Designing an antibody against an Lrp/AsnC ligand binding domain

The starting design is an antibody Fv that sits across helices and loops of its target, an Lrp/AsnC ligand binding domain-containing protein from Phyllobacteriaceae. Every structure here is modeled, and every verdict on binding is a prediction drawn from those models, not a measurement.

Target sequence: MKPVFVQLRCQPGKTYEVADALYKREIASELYSTSGDYDLLLKVYIEDGVDVGKFINDNVANIPGIVRSLTTLTFRAF

Starting design: VH: EVQLVQSGAEVKKPGASVKVSCKASGFIITAPFFHWVRQRPGQGLEWIGWIATYVGYPMFDPKFQGKARITVDASISTAYLELSRLRSDDTAVYYCSRRMAMYWGQGTLVTVSS VL: AVVMTQTPLSLPVTLGQPASISCKSSQSDVDSNGNNLFNWFQQRPGQSPKRLIYLVTIRDSGVPDRFSGSGSGTDFTLKISRVEAEDLGVYYCWQLFGDDDTFGQGTKLEIK

Structure prediction before any mutation:
Amino acid sequence: MKPVFVQLRCQPGKTYEVADALYKREIASELYSTSGDYDLLLKVYIEDGVDVGKFINDNVANIPGIVRSLTTLTFRAF
Amino acid sequence: EVQLVQSGAEVKKPGASVKVSCKASGFIITAPFFHWVRQRPGQGLEWIGWIATYVGYPMFDPKFQGKARITVDASISTAYLELSRLRSDDTAVYYCSRRMAMYWGQGTLVTVSS
Amino acid sequence: AVVMTQTPLSLPVTLGQPASISCKSSQSDVDSNGNNLFNWFQQRPGQSPKRLIYLVTIRDSGVPDRFSGSGSGTDFTLKISRVEAEDLGVYYCWQLFGDDDTFGQGTKLEIK
């Protein structure tokens, strides 16, 4: 099981609501507020054989207040 | 692989206490919550309460207030349920769960009999 | 406290036929931030519960597509399009409302 990272850009004033929703869904391994082009960095573990795109759409992208997201797959930890 | 492994079955007398453990093992991720649920013989699932892994205090269903205690040792990824003043109607299988009940432990039978 | 009421409590079925289970909450989910945190679980005899459907409609990995969830507000439904022998057992609805979890009473799916 490898981590997937998702960066989220939120509507102004909605970052805490989005973070709370992710927290209550219990999918976040780690969740940070960030500077720059995105507002949140989410680390999530997804079971082998699960469609990552579908998982993100079902569990993350449908949260109100998200403007856009960037999903980063990982291959190896050092 | 991620697993929730619970402690073994317990036999207790009325008035005693019991402490059940639930260890997350395998590829271990800090999840924010551990939930405890019981199932009495021939009956449905009853939510007992939950605890946030690092920060929060436990929250309980009102009927378990003052009867149940939930704690976490994050250094070993283990949650505990302690029940006090056991009665015969506390005989049940006790389950832990995580990730909005995606993962369930194997259950721990607690038998309370004189 | 929120009460989750399942109907029916016992559902006799013929294999190959559809089945439908209803779950109603006593309160609408006013504390949800745009989502109903509502799940369906299956418990086969002698086993731990298994999540089938989460967020009202989303099947977990490995759950057959004959299972579907629907609903909103206070009314939720689990449907099985064609019941198979492995589907026998007890089905529970569950909802997080605020900080409280609540299970329905269970619906036993059994052979007619």
């Amino acid at each position: 099981m490898k981590p997937v990272f998702v960066q989220l850009r939120c509507q102004p004033g909605k970052t805490y609501e989005v973070a709370d929703a992710l927290y209550k869904r219990e999918i976040a391994s780690e969740l940070y507020s960030t500077s720059g082009d995105y507002d949140l960095l989410l680390k999530v573990y997804i079971e082998d054989g699960v469609d990552v795109g579908k998982f993100i759409n079902d569990n993350v992208a449908n949260i109100p207040g998200i403007v856009r997201s960037l999903t980063t797959l990982t291959f190896r930890a050092f | 692989e991620v697993q929730l492994v619970q402690s073994g079955a317990e036999v207790k007398k009325p008035g005693a206490s019991v402490k059940v453990s639930c260890k997350a093992s395998g590829f271990i991720i800090t999840a924010p919550f551990f939930h405890w649920v019981r199932q009495r013989p021939g009956q449905g699932l009853e939510w007992i309460g939950w605890i946030a892994t690092y920060v929060g205090y436990p929250m309980f269903d009102p009927k378990f207030q003052g009867k149940a205690r939930i704690t976490v040792d994050a250094s070993i990824s283990t949650a505990y349920l302690e029940l006090s003043r056991l009665r015969s109607d506390d005989t049940a299988v006790y389950y832990c769960s995580r990730r909005m009940a995606m993962y369930w432990g194997q259950g721990t039978l607690v038998t309370v009999s004189s | 406290a929120v009460v989750m009421t399942q109907t029916p409590l016992s559902l006799p079925v013929t294999l190959g036929q559809p089945a439908s289970i209803s779950c109603k909450s006593s309160q609408s989910d006013v504390d949800s931030n745009g989502n109903n945190l509502f799940n369906w679980f299956q418990q086969r005899p002698g086993q731990s519960p298994k999540r089938l459907i989460y967020l009202v409609t989303i099947r977990d990995s490995g759950v057959p597509d004959r299972f579907s969830g629907s609903g909103s507000g206070t009314d939720f439904t689990l449907k099985i399009s064609r019941v198979e022998a492995e589907d026998l057992g007890v089905y529970y609805c569950w909802q997080l409302f605020g900080d409280d979890d609540t299970f329905g009473q269970g619906t036993k799916l059994e052979i007619k």

Numbering runs sequentially along each chain. Heavy Phe33, His35, Arg99 and Met100 gather around target Glu26, while heavy Phe27 rests on target Met1 and heavy Tyr103 hydrogen-bonds to target Glu47. Light Leu37, Leu55 and Ile58 lie against target Lys24, Arg25 and Asp58, respectively, and light Tyr54 hydrogen-bonds to target Asn59. This design is the current lead until a variant outperforms it.

What does heavy Pro32Lys + light Ile58Lys do? It is computed to be strongly unfavorable. The proline grazes target Ala28 and the isoleucine rests on target Asp58, but with the lysines the antibody cannot be placed reliably. Lysine could in principle pair with that aspartate, so a nearby opposite charge is no guarantee of improvement.

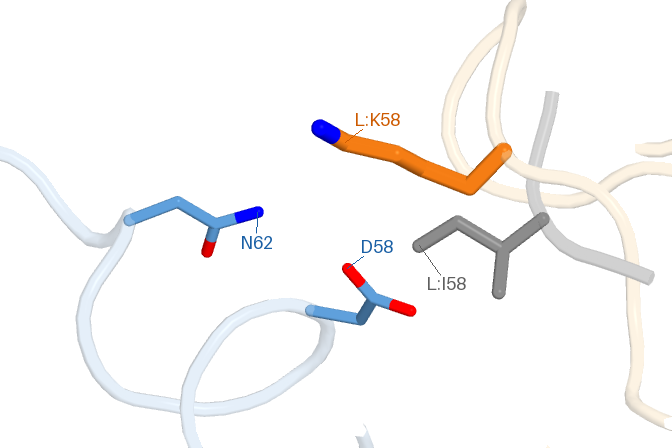
Light Ile58Lys beside target Asp58 and Asn62, with the old side chain gray, the new one orange and target residues blue. The close-ups each come from a single predicted structure, whose polar contacts are dashed; the text follows the consensus of the predictions, so the two can differ.

How does light Leu37Phe + light Leu55Gln fare? This pair is also computed to be very unfavorable. The leucines lie against target Lys24 and Arg25, whose long hydrocarbon stems can suit nonpolar partners. The variant has no dependable binding geometry, perhaps because extra bulk or polarity spoils that fit.

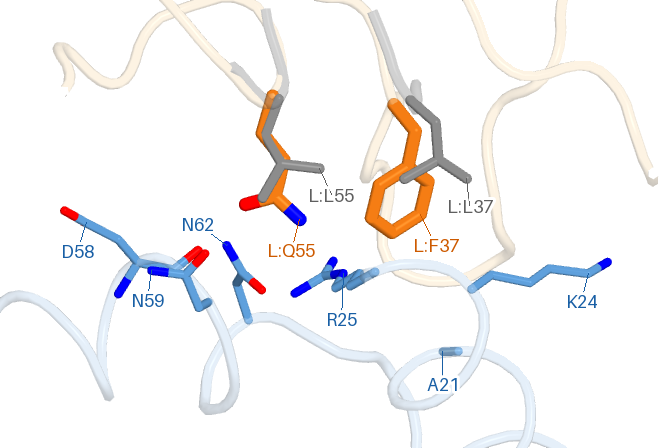
Light Leu37Phe + light Leu55Gln, laid onto the earlier design's pose, near target Lys24, Arg25 and Asn59.

What about heavy Ile29Phe + light Ile58Glu? The result is computed to be unfavorable, so the starting design stays. Heavy Ile29 has no consistent target partner, whereas light Ile58 meets target Asp58, which could repel a glutamate. The variant's placement is uncertain, however, and either replacement could be responsible.

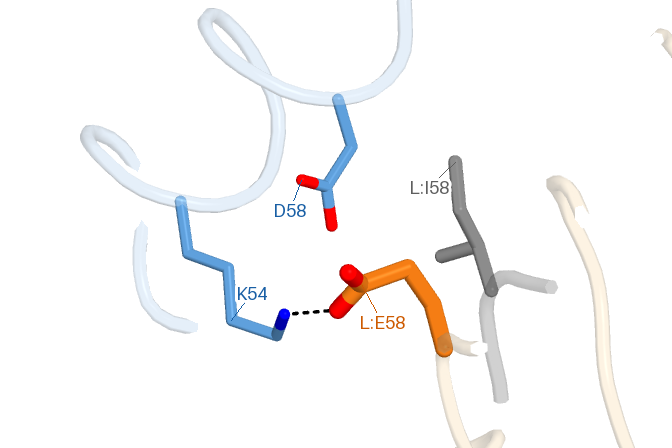
Light Ile58Glu with target Lys54 and Asp58.

What follows from heavy Ala52Arg + light Leu96Lys? The pair is computed to be favorable and becomes the current lead. The alanine only brushes target Tyr23, while the longer arginine lies against it. Light Leu96 has no regular contact, but lysine there forms a salt bridge with target Glu26, against which heavy Met100 now also packs. Added reach and charge pairing may both help, though their shares cannot be separated.

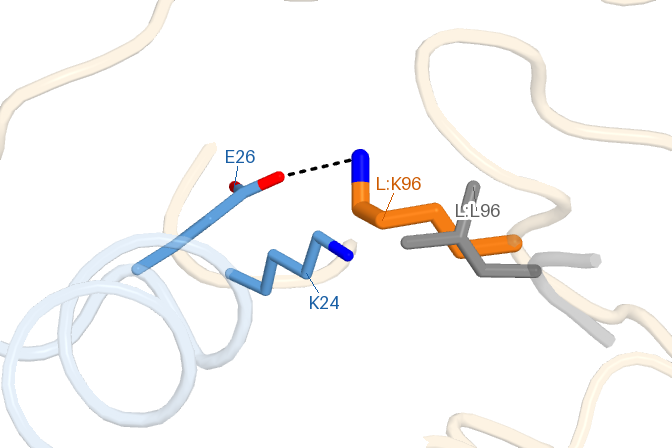
Light Leu96Lys with target Lys24 and Glu26.

How does heavy Met100Lys + light Ser32Gln compare? It is computed to be strongly unfavorable. Heavy Met100 packs against target Arg25 and Glu26 and makes a backbone hydrogen bond to the latter. Lysine keeps only the packing with the glutamate, and light Lys96 loses its salt bridge. Light position 32 skims target Glu17 either way, which suggests that the trouble is crowded positive charge near target Arg25.

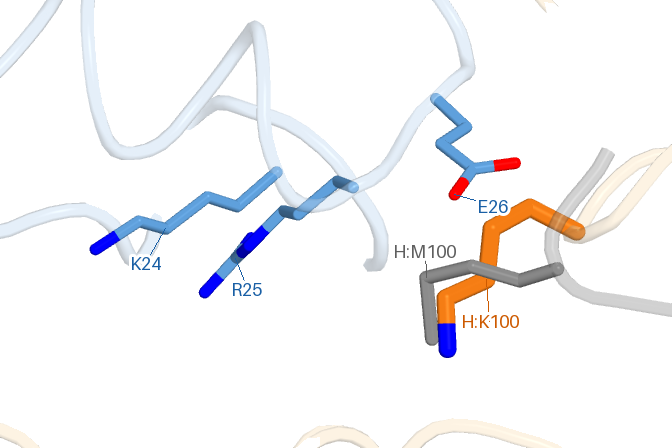
Heavy Met100Lys with target Lys24, Arg25 and Glu26.

What happens with heavy Thr30Leu + light Asn33Val? The change is computed to be about neutral and is not kept. Heavy position 30 gives up target Tyr45 for a faint touch on target Ser29, and heavy Phe27 leaves target Met1. Meanwhile, valine settles against target Glu17, Ala21, Ile63 and Pro64, which asparagine only grazes, and light Ser32 gains hydrogen bonds to target Asp20 and the backbone of target Glu17. Gains and losses may cancel.

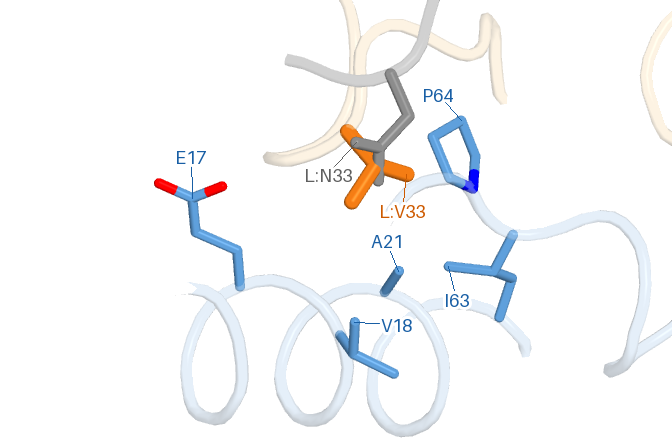
Light Asn33Val with target Glu17, Ala21, Ile63 and Pro64.

Where does heavy Tyr103Trp + light Tyr54Arg take the design? Its effect is computed to be very unfavorable. The tyrosines pack against and hydrogen-bond to target Glu47 and Asn59, respectively. Both replacements alter shape and remove a hydroxyl, which may disrupt these contacts, but the variant yields no trustworthy arrangement to inspect.

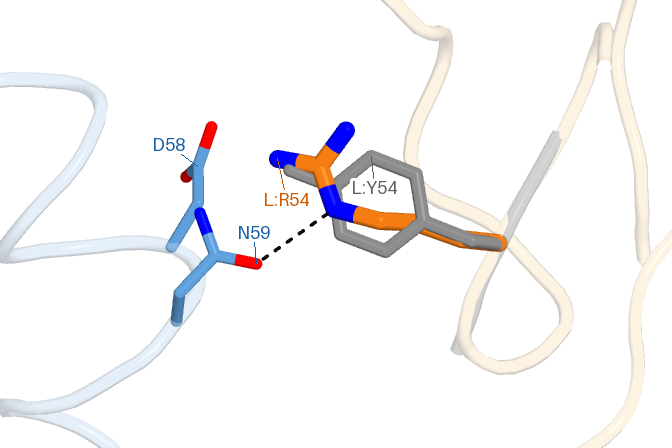
Light Tyr54Arg with target Asp58 and Asn59.

What comes of heavy Met102Asn + light Leu37Glu? This too is computed to be strongly unfavorable. The methionine brushes target Glu47 and the leucine leans on target Lys24. Although glutamate might pair with that lysine, the variant finds no reliable seat. Lost nonpolar packing at either position is a possible cause.

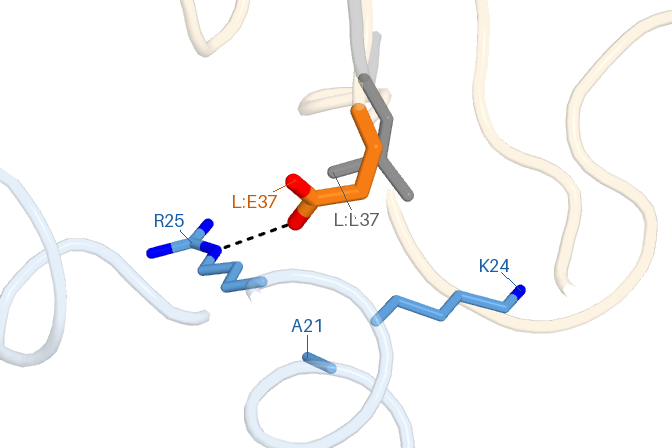
Light Leu37Glu with target Ala21, Lys24 and Arg25.

How does heavy Phe33Lys + light Leu55Asn turn out? It is computed to be unfavorable. Lysine preserves the ring's contacts with target Tyr23 and Glu26 and adds a salt bridge to the glutamate. Asparagine, however, loses the leucine's packing against target Arg25 and merely skims target Asp58 and Asn59. The new bridge apparently cannot repay the loss of the leucine, the aromatic ring or both.

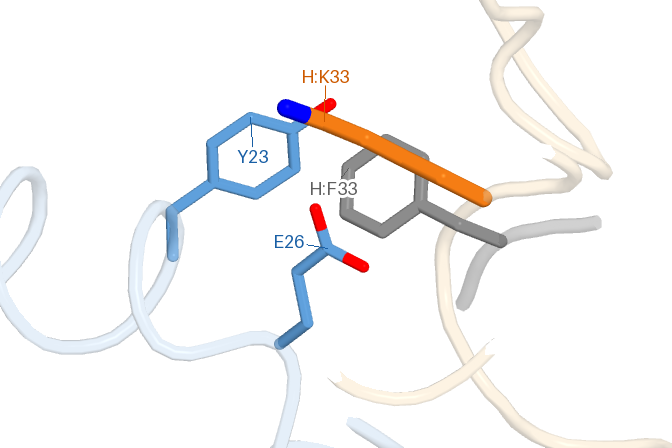
Heavy Phe33Lys with target Tyr23 and Glu26.

What is the effect of heavy Phe27Arg + light Tyr54Phe? It is computed to be roughly neutral, and the current lead stands. Arginine stays against target Met1 but drops the contact with target Tyr45. Light Phe54 still rests on target Asn59 without the tyrosine's hydrogen bond, suggesting that the hydroxyl is dispensable when the ring remains.

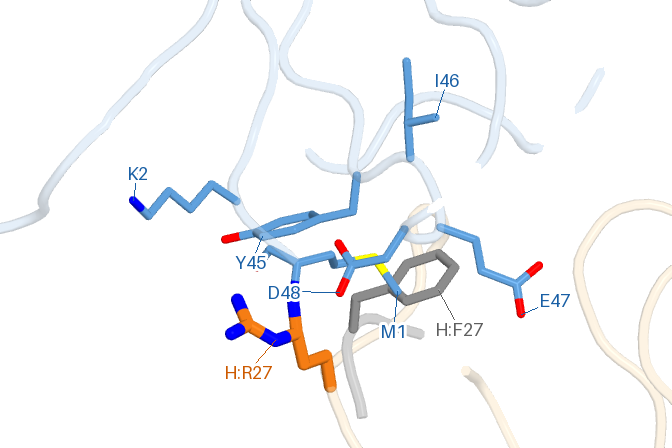
Heavy Phe27Arg with target Met1, Tyr45 and Glu47.

And heavy Arg99Ala + light Ile58Val? This variant is computed to be unfavorable by a wide margin. In the current lead, the arginine hydrogen-bonds to the backbone of target Tyr45, and the isoleucine covers target Asp58. Shorter side chains may fail to reach these partners, though the variant's position is too uncertain to confirm it.

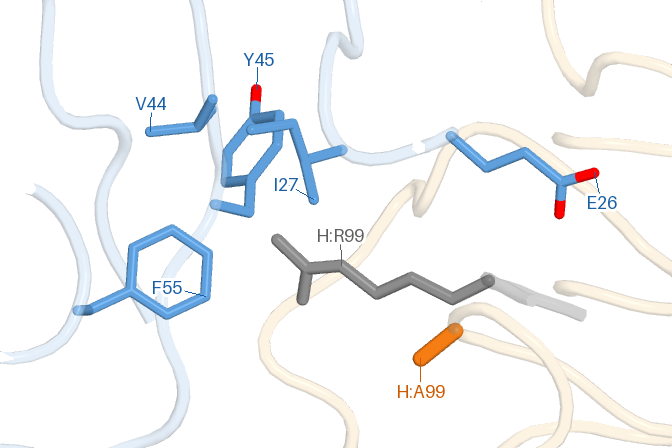
Heavy Arg99Ala with target Glu26, Val44 and Tyr45.

What does heavy Tyr54Arg + light Gly34Tyr bring? It is computed to be favorable, and both replacements enter the current lead. Heavy position 54 has no lasting target contact before or after. Light Gly34 has none either, and the tyrosine only grazes target Asp20. So little contact does not explain the gain.

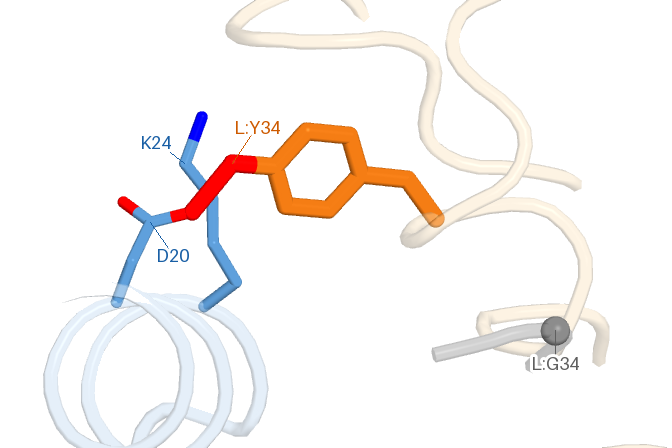
Light Gly34Tyr near target Asp20 and Lys24, with the old binder laid onto the new pose.

How does the design respond to light Ser32Ala + light Asn35Gly? The pair is computed to be favorable and is carried forward. Neither original residue holds a steady target contact in the current lead, nor does the alanine, and the glycine just brushes target Arg25. Neighboring light Tyr34 now lies against target Glu17, Ala21, Ile63 and Pro64, so the smaller residues may let the loop settle differently.

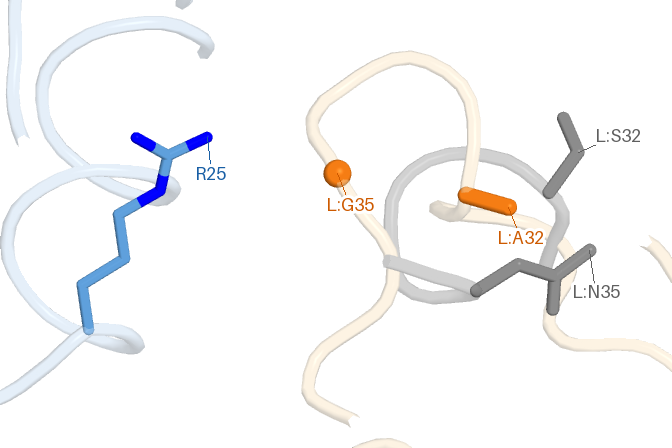
Light Ser32Ala + light Asn35Gly near target Arg25, with the old binder laid onto the new pose.

What results from heavy Ile29Phe + light Asn36Thr? The combination is computed to be unfavorable and is set aside. Neither position engages the target steadily in either form. Elsewhere, heavy Phe27 loses target Glu47, light Tyr34 trades target Glu17 and Ile63 for target Lys24, and heavy Arg52 gains a hydrogen bond to target Tyr23. The cost may be indirect, arising through shifted loops.

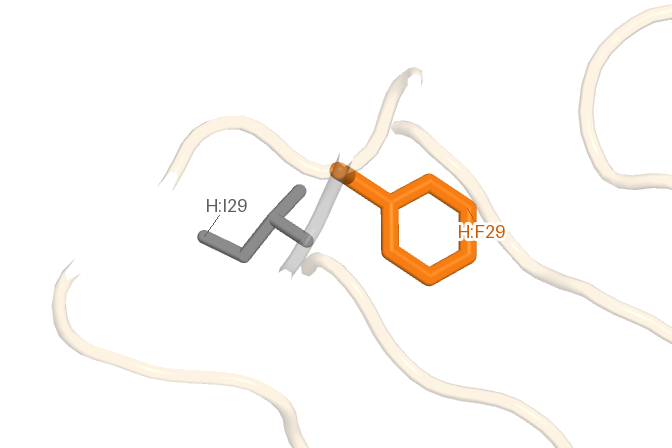
Heavy Ile29Phe, with no target residue near enough to draw.

How does heavy Val55Thr + light Asp101Gly perform? It is computed to be essentially neutral and is not adopted. Light Lys96 gains a hydrogen bond to the backbone of target Lys24, but neither replaced position has a regular target partner before or after, which may be why both are tolerated.

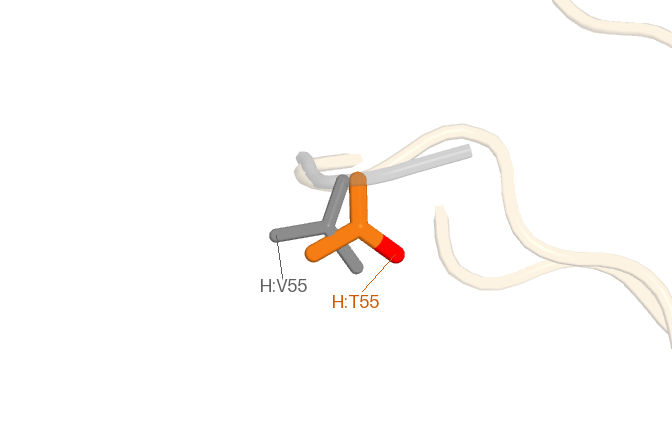
Heavy Val55Thr, with no target residue close enough to show.

The best design overall carries heavy Ala52Arg + heavy Tyr54Arg + light Ser32Ala + light Gly34Tyr + light Asn35Gly + light Leu96Lys. It is computed to be far more favorable than the start, and its interface is modeled with confidence.

Final design: VH: EVQLVQSGAEVKKPGASVKVSCKASGFIITAPFFHWVRQRPGQGLEWIGWIRTRVGYPMFDPKFQGKARITVDASISTAYLELSRLRSDDTAVYYCSRRMAMYWGQGTLVTVSS VL: AVVMTQTPLSLPVTLGQPASISCKSSQSDVDANYGNLFNWFQQRPGQSPKRLIYLVTIRDSGVPDRFSGSGSGTDFTLKISRVEAEDLGVYYCWQKFGDDDTFGQGTKLEIK

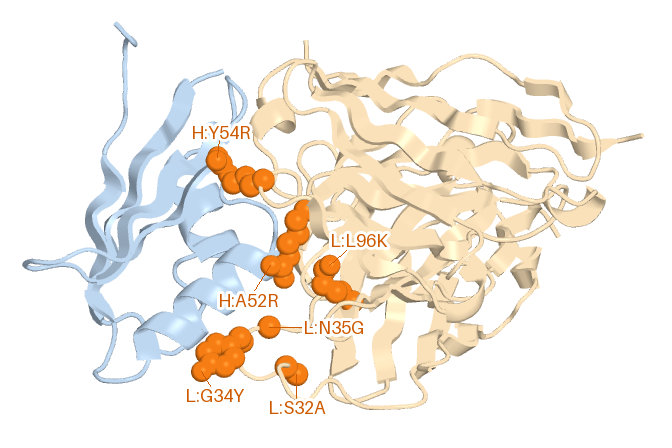
The whole final complex, with the target pale blue, the binder pale orange and side chains that differ from the start as orange spheres.

What, then, does this target want from a binder? The predictions favor surrounding target Glu26 with a positive partner at light 96, a hydrogen-bonding histidine at heavy 35, and nonpolar packing from heavy Phe33 and Met100. Around that center, they favor a long side chain at heavy 52 for target Tyr23, arginine at heavy 99 for the backbone of target Tyr45, and tyrosine at heavy 103 for target Glu47. On the light chain, they favor leucines at 37 and 55 against target Lys24 and Arg25, an aromatic ring at 54, isoleucine at 58, and tyrosine at 34 with small residues at 32 and 35.

Because every replacement comes in a pair, these single-position preferences remain inferences. Taken together, the predictions favor adding reach or complementary charge where contact is sparse, and they weigh against trading the packing of heavy Phe33 and Met100 or light Leu37, Leu55 and Ile58 for charged or polar groups, even when an opposite charge lies close by.